The target was a starvation-induced protein controlled by sigma-B, from Paenibacillaceae. Its binding site comprised two helical stretches and their adjoining loops, where aromatic and other nonpolar side chains lay among charged ones.

Target sequence: MAKVLEKDKELKEKASEKASSEKASSEKASKESSSSRSSSKSGQDSELLSLLNQQIANWAVLHMKIHQHHWYVKGPNFFPLHVKFQELYEEASLTLDELAERLLAVGGQPVSTSKEIARAATIEEHEPLETAEEMVRSLRDDYKQLIEETGEAMELAEEEKDEGTHDMLLELKTKLEKHVWMLNAHLGREVE

The starting design was a minibinder of 63 residues: MDEMAKEYLKFRELYKYQYALLEKMLKESGGKNAEKLLYMMEEAKKSMERFYEMFKKYVKENQ

The predicted pose of the binder on its target:
């Protein structure tokens, strides 16, 4: 009786020590990882990185939307817009890659699955539109939204003194402004 | 020539091509859909002229 209780007590102590050791090791690894990230990035990396990921998701959604316009466009504007939409979805693919690679370069992790993209994106999807005018107007409005959101990301990059991200976003914003101008030309309107 | 100016002329030429395609379709149709094709041709012509006017305005304003 006493011998059995002593053995059972010893086994419980070893199990408790093993669990404590595994907890301490896991907790230490978690603290070191969290502490390292905190000390190297003064709490702004999550907001800028989150906003860059939102833009990555937006460009993924828009890439598909421009393909949708390219497939469904018809009428007297078909050929010019078929060409233009192809140029723009090809550019969207490059923009998506540029943003993702910049995010990796600054220590982030790009969204890369359909579920992540759908959750993070602010660009709205729709069913195929009826007219070329509707398609051009939709794309122009999407670009206007991305111009605004890119400007917000630029402010965060400036606050963090991340000149590389700021310069890349400024170039993108300027390019989108030119696209809005050209899309307004397709609508027969002056640039707004 | 400026990139924007090149873009305006490019789309003018694309609308000219669109007009030529519609004209060929009208000739080959034997009269089928003639009213629709003529409407589409007129719209392509208007767009072609609009892009050329935008080109001229852009060049003048950016000299």
């Amino acid at each position: 009786m006493a011998k059995v209780l002593e053995k059972d007590k010893e086994l419980k102590e070893k199990a408790s020590e093993k669990a404590s050791s595994e907890k301490a090791s896991s907790e230490k690894a978690s603290k070191e990882s969290s502490s390292s990230r905190s000390s190297s990035k003064s709490g702004q990396d999550s907001e800028l990185l989150s906003l860059l990921n939102q833009q990555i998701a937006n460009w993924a959604v828009l890439h598909m939307k421009i393909h949708q316009h390219h497939w469904y466009v018809k009428g007297p504007n078909f050929f010019p817009l078929h060409v233009k939409f192809q140029e723009l979805y090809e550019e969207a693919s490059l923009t998506l890659d540029e943003l993702a690679e910049r995010l990796l370069a600054v220590g982030g992790q790009p969204v890369s699955t359909s579920k992540e993209i759908a959750r993070a994106a602010t660009i709205e999807e729709h069913e195929p539109l009826e007219t070329a005018e509707e398609m051009v107007r939709s794309l122009r409005d999407d670009y206007k939204q991305l111009i605004e959101e890119t400007g917000e990301a630029m402010e965060l990059a400036e606050e963090e003194k991340d000149e590389g991200t700021h310069d890349m976003l400024l170039e993108l914003k300027t390019k989108l402004e030119k696209h809005v101008w050209m899309l307004n030309a397709h609508l027969g309107r002056e640039v707004e | 020539m400026d990139e924007m100016a090149k873009e305006y002329l490019k789309f003018r030429e694309l609308y000219k091509y669109q007009y030529a395609l519609l004209e060929k379709m009208l000739k080959e149709s034997g009269g089928k859909n003639a009213e629709k094709l003529l409407y589409m041709m007129e719209e392509a012509k208007k767009s072609m002229e609009r892009f050329y006017e935008m080109f001229k305005k852009y060049v003048k304003e950016n000299q």

All structures and binding changes were computed rather than measured, by a model that assessed predicted interfaces. The binder's first two helices faced target residues Gly75 to Glu87 and Trp181 to Glu190. Each step made one or more substitutions in the template, meaning the best design up to that point.

Step 1 combined Glu43→Leu and Met54→Tyr in helix 2. Judged against the template, the variant's predicted hold on the target was looser. Glu43 had rested against target Pro76, and Met54 against target Ala185. The variant could not be placed reliably, leaving it unclear whether the lost charge or the bulky new ring was responsible. The starting design remained the template.

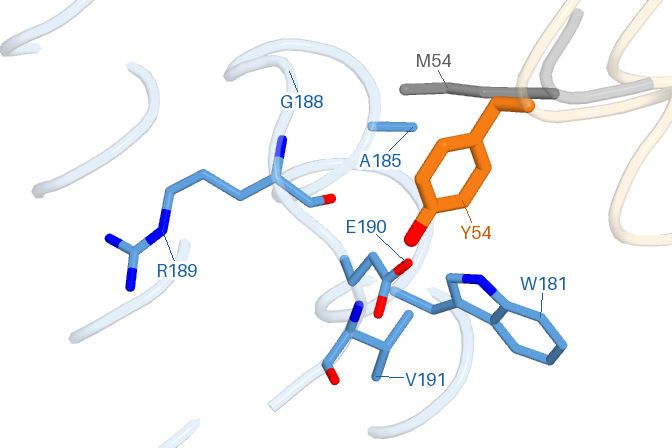
Met54→Tyr is overlaid on the earlier pose, with the old side chain in gray, the new one in orange, and target residues including Trp181, Ala185 and Glu190 in blue. Each close-up shows one of several predicted models, with close polar atoms joined by dashes; a bond that most other predictions lack is treated as absent in the text.

Step 2 made the substitution Phe11→Trp in helix 1. The change was predicted to help binding. Phenylalanine had touched target Pro80, Lys84 and His186; tryptophan kept these partners and also reached Leu81 and Met182. Its larger ring probably filled the space between the target's helices more completely. Nearby, binder Tyr15 gained a hydrogen bond to target His186, and binder Gln18 gained one to the backbone of target Pro76. Trp11 was carried forward.

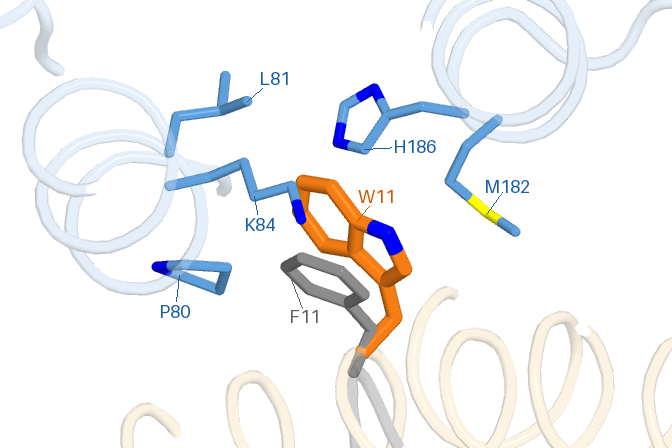
Phe11→Trp is shown among target Pro80, Leu81, Lys84, Met182 and His186, with the old binder overlaid on the new pose.

Once Tyr15→His and Met40→Asn were introduced in step 3, the design became a far weaker binder in the model. Tyr15, in helix 1, had hydrogen-bonded to target Asn77 and His186 while leaning on Pro80. Met40, in helix 2, had covered target Gly75 and Pro76. No dependable pose emerged, but the shorter, polar replacements may have been unable to preserve these contacts. Neither was kept.

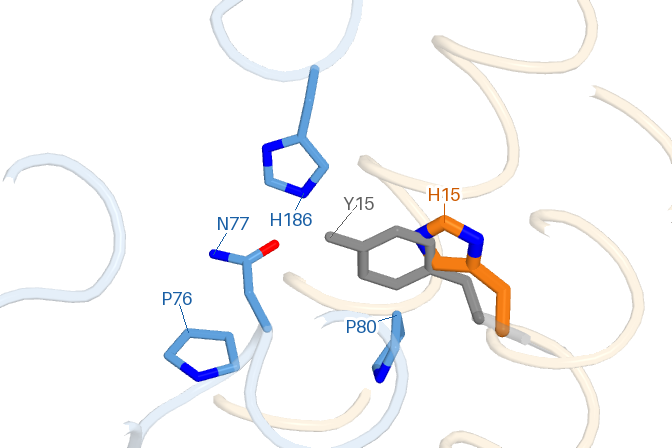
Tyr15→His is overlaid on the earlier pose beside target Pro76, Asn77, Pro80 and His186.

Step 4 paired Tyr17→Ile with Leu21→Met in helix 1. Compared with the template, this variant had a firmer computed hold. Isoleucine maintained the tyrosine's contact with target Phe79, while methionine reached target Phe79 and Val4 from a position that had lacked a steady partner. The flexible methionine plausibly added nonpolar cover around the phenyl ring, although neither substitution was tested alone. Both entered the template.

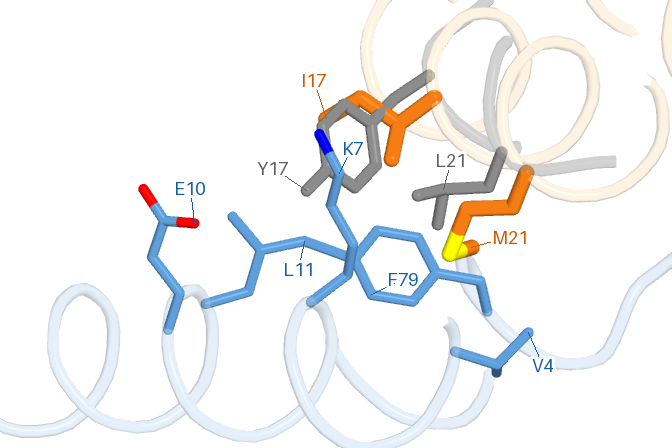
Tyr17→Ile and Leu21→Met are shown with target residues including Val4, Leu11 and Phe79.

Step 5 brought Lys10→Tyr in helix 1 together with Ala44→Ser in helix 2. The pair was predicted to help binding greatly. Lys10 had formed a salt bridge with target Glu87 but also lay near the positive charge of target Lys84. Tyrosine lay against Glu87 and hydrogen-bonded to it, presumably retaining a useful partner without the repulsion. Ser44 only grazed target Pro76, where alanine had made no steady contact, and binder Met40 eased away from target Gly75. The gain could not be divided between the substitutions, and both were carried forward.

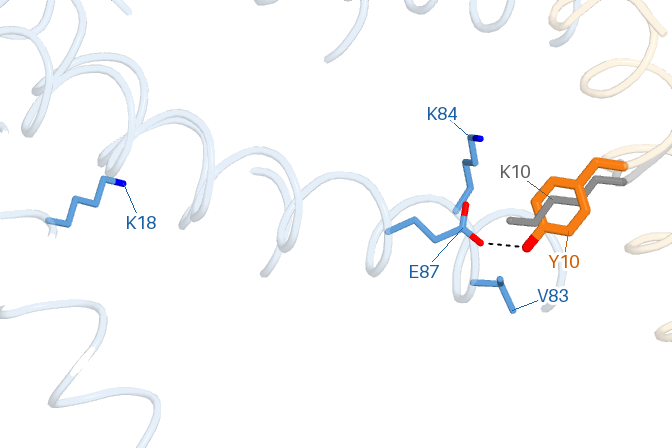
Lys10→Tyr is shown with target Lys18, Val83, Lys84 and Glu87.

With Tyr15→Arg and Gln18→Arg introduced into helix 1 in step 6, the design was expected to bind far more weakly. In the template, Gln18 hydrogen-bonded to the target backbone at Pro76 and Phe79, beside Tyr15's bonds to target Asn77 and His186. Such bonds depend on distance and direction, which long, charged arginines may have failed to match. The variant's placement was uncertain, and the template stood.

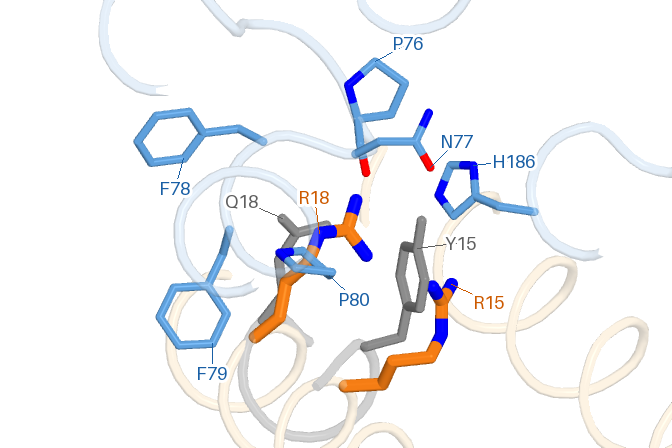
Tyr15→Arg and Gln18→Arg are overlaid on the earlier pose near target Pro76 to Pro80 and His186.

Step 7 tested Met21→Tyr. Judged against the template, the variant's predicted hold was neither appreciably firmer nor looser. Methionine had touched target Phe79, whereas tyrosine found no consistent partner. That contact therefore seemed dispensable, perhaps because binder Ile17 and Gln18 also lay against the same ring. Met21 was retained.

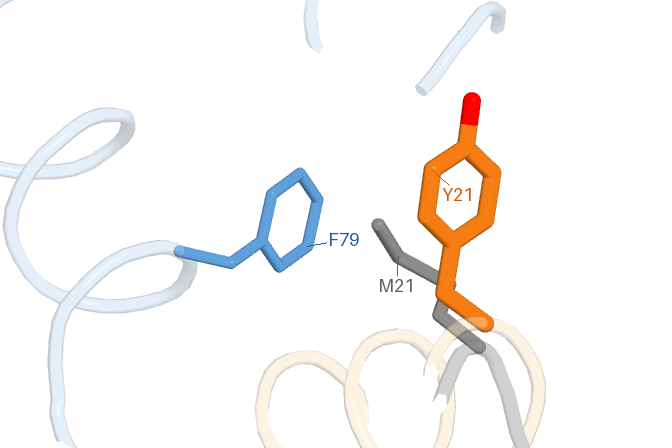
Met21→Tyr is shown beside target Phe79.

Step 8 altered neighbors in helix 1 through Leu14→Ser and Tyr15→Leu. The change hurt modelled binding severely. Leu14 had nestled against target Pro80 and Val83, a nonpolar patch poorly suited to a small, polar serine. Leucine at position 15, in turn, had no hydroxyl to offer target Asn77 or His186. Either loss might explain why no reliable pose was found, and neither substitution was kept.

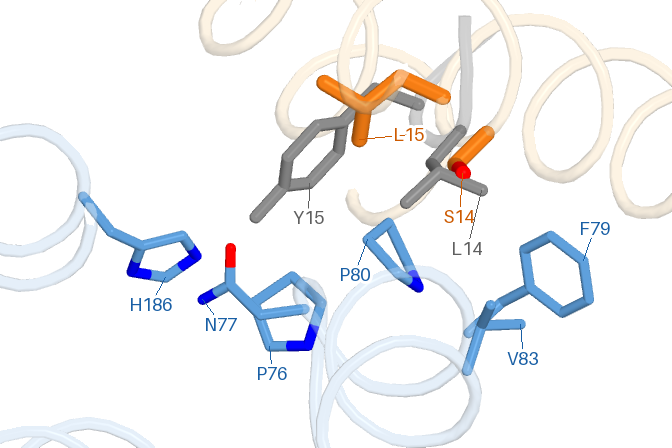
Leu14→Ser and Tyr15→Leu are overlaid on the earlier pose near target Asn77, Pro80, Val83 and His186.

Once step 9 introduced Ile17→Val in helix 1 and Phe51→Arg in helix 2, predicted binding became much weaker. Valine still touched target Phe79. Phe51 had rested on target His186, and arginine contacted Ala185 as well, hydrogen-bonding to His186 and the Met182 backbone. However, the binder shifted. Its Tyr8 exchanged a hydrogen bond to target Trp181 for one to target Asp8, while its Trp11 and Tyr15 lost their interactions with His186. The new bonds apparently did not repay this disruption, and the template was unchanged.

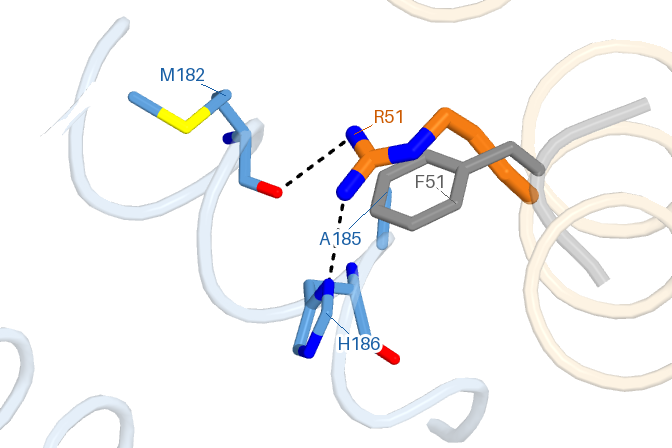
Phe51→Arg is shown with target Met182, Ala185 and His186, with the old binder overlaid on the new pose.

Step 10 made the single substitution Ser44→Asn. Relative to the template, the computed hold was far looser. Serine had only brushed target Pro76, whereas asparagine hydrogen-bonded to its backbone. Elsewhere, binder Lys24 came near the like charge of target Lys3. These contacts did not readily explain so large a loss, though the position may have had little room for a larger side chain. Ser44 stayed.

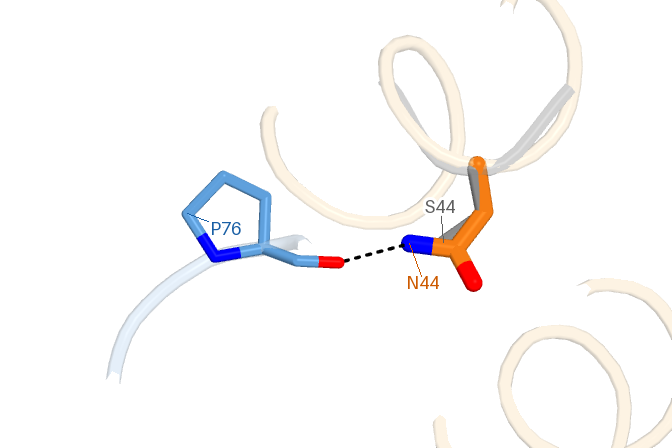
Ser44→Asn is shown beside target Pro76, with the old binder overlaid on the new pose.

In step 11, the Met40→Ser change in helix 2 was predicted to hurt binding badly. Methionine touched target Gly75 and Pro76 only lightly in this template, yet its replacement left no trustworthy pose. Such slight contact hardly accounted for the result. The long nonpolar chain may also have supported the binder's own helices, an inference consistent with the asparagine variant of step 3. Met40 was kept.

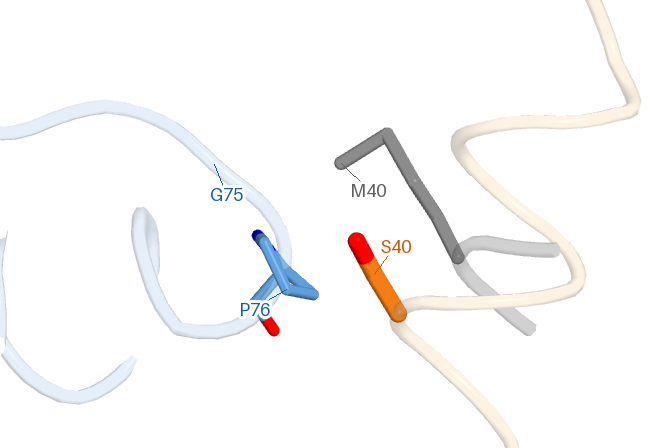
Met40→Ser is overlaid on the earlier pose beside target Gly75 and Pro76.

After Leu14→Asp and Ile17→Arg were introduced in step 12, the design became a far weaker binder by prediction. Leucine had met target Pro80 and Val83, and isoleucine had met target Phe79. Burying charges against these nonpolar groups would probably have cost them their surrounding water with little compensation. The model settled on no clear arrangement, and both substitutions were dropped.

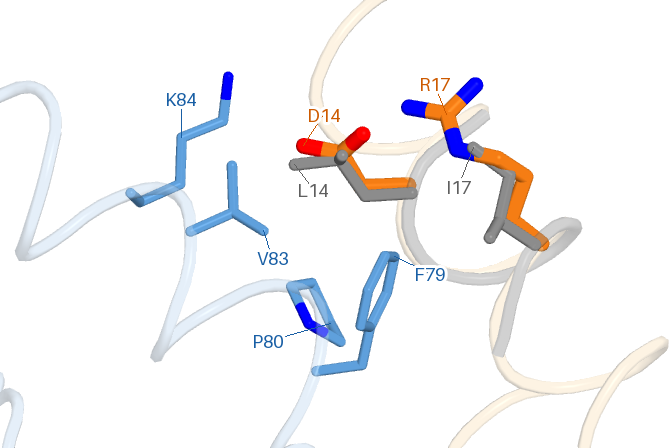
Leu14→Asp and Ile17→Arg are shown with target Phe79, Pro80, Val83 and Lys84.

Step 13 combined Trp11→Ile and Glu43→Val. Against the template, the variant's modelled hold was looser. Valine preserved the glutamate's contact with target Pro76. Isoleucine still reached target Met182 and His186 but lost Pro80, Leu81 and Lys84, and binder Tyr15 and Arg50 lost hydrogen bonds to His186. Gains elsewhere, including a salt bridge from binder Glu28 to target Lys3, seemed insufficient. The result fitted a preference for a large ring at position 11, although valine may have contributed. The template stood.

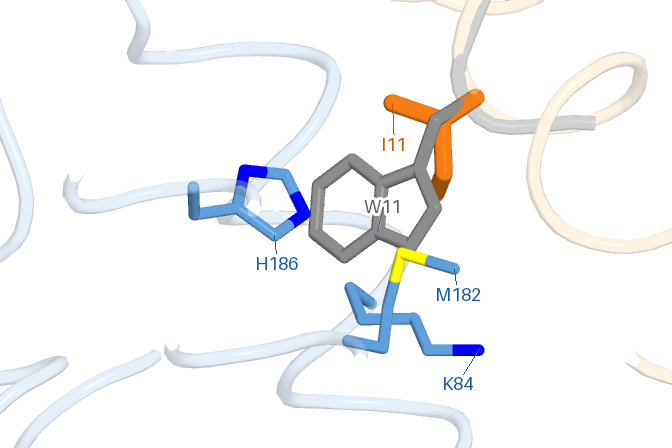
Trp11→Ile is shown with target Lys84, Met182 and His186, with the old binder overlaid on the new pose.

Step 14 placed Glu7→Leu and Tyr10→Ile in helix 1. The change was computed to hurt binding greatly. Glu7 had formed a salt bridge with target Lys84 and touched Met182, while Tyr10 had hydrogen-bonded to target Glu87. Hydrocarbon side chains could supply neither polar interaction, a likely reason that the variant lacked a well-defined pose. Neither substitution was adopted.

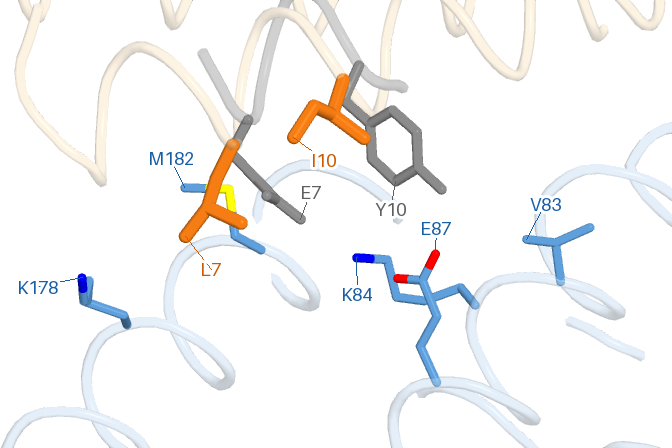
Glu7→Leu and Tyr10→Ile are shown with target residues including Lys84, Glu87 and Met182.

Once Met4→Gln and Leu14→Asp were introduced into helix 1 in step 15, the expected binding became far weaker. Met4 had lain against target Lys178 and Trp181, and Leu14 against target Pro80 and Val83. As with every polar replacement of Leu14, the variant could not be positioned with confidence. This pattern suggested a need for a nonpolar residue there, though each such variant carried another substitution. The template was retained.

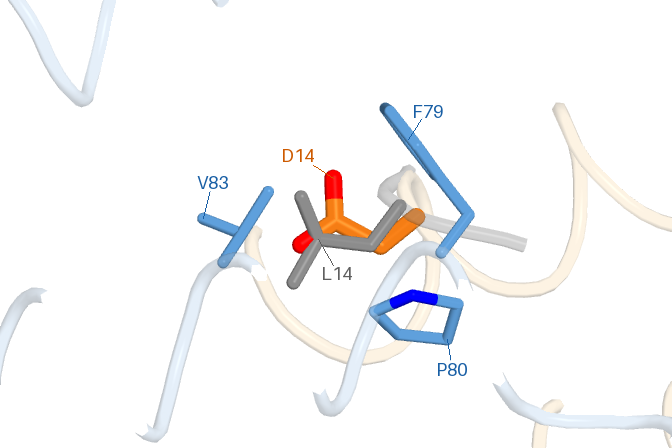
Leu14→Asp is shown with target Phe79, Pro80 and Val83.

The best design overall was thus the product of step 5, carrying Lys10→Tyr, Phe11→Trp, Tyr17→Ile, Leu21→Met and Ala44→Ser. Its interface was modelled with confidence, and it was predicted to bind far better than the starting design.

Final sequence: MDEMAKEYLYWRELYKIQYAMLEKMLKESGGKNAEKLLYMMEESKKSMERFYEMFKKYVKENQ

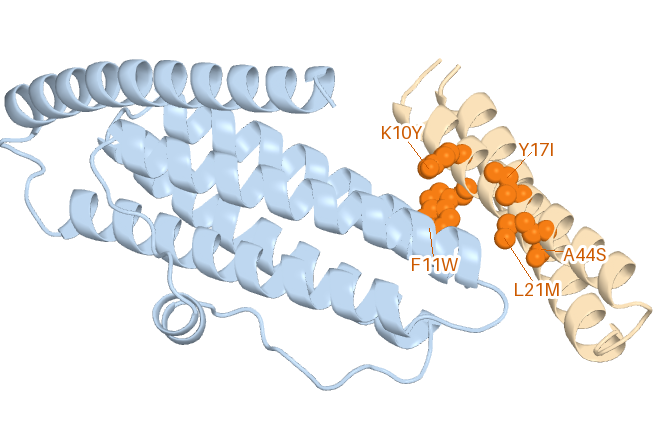
The whole final complex is shown with the target in pale blue, the binder in pale orange, and side chains that differ from the start as orange spheres.

For this target, the predictions favored a nonpolar center on binder helix 1, bordered by well-placed polar groups. The clearest preference was for tryptophan at position 11, spanning the target's helices from Pro80 to His186. Paired substitutions supported leucine at 14 against target Pro80 and Val83, isoleucine at 17 against Phe79, and hydrogen bonding from binder Tyr15 and Gln18 around the target's Pro76 loop. They also supported glutamate at 7 and uncharged tyrosine at 10 opposite target Lys84 and Glu87. On helix 2, the model preferred methionine at 40, a small residue at 44 and, less certainly, phenylalanine at 51. Binder position 21 accepted either methionine or tyrosine.

The predictions disfavored charges against the target's nonpolar patch, the removal of polar partners along its border, and new hydrogen bonds gained at the expense of the surrounding fit.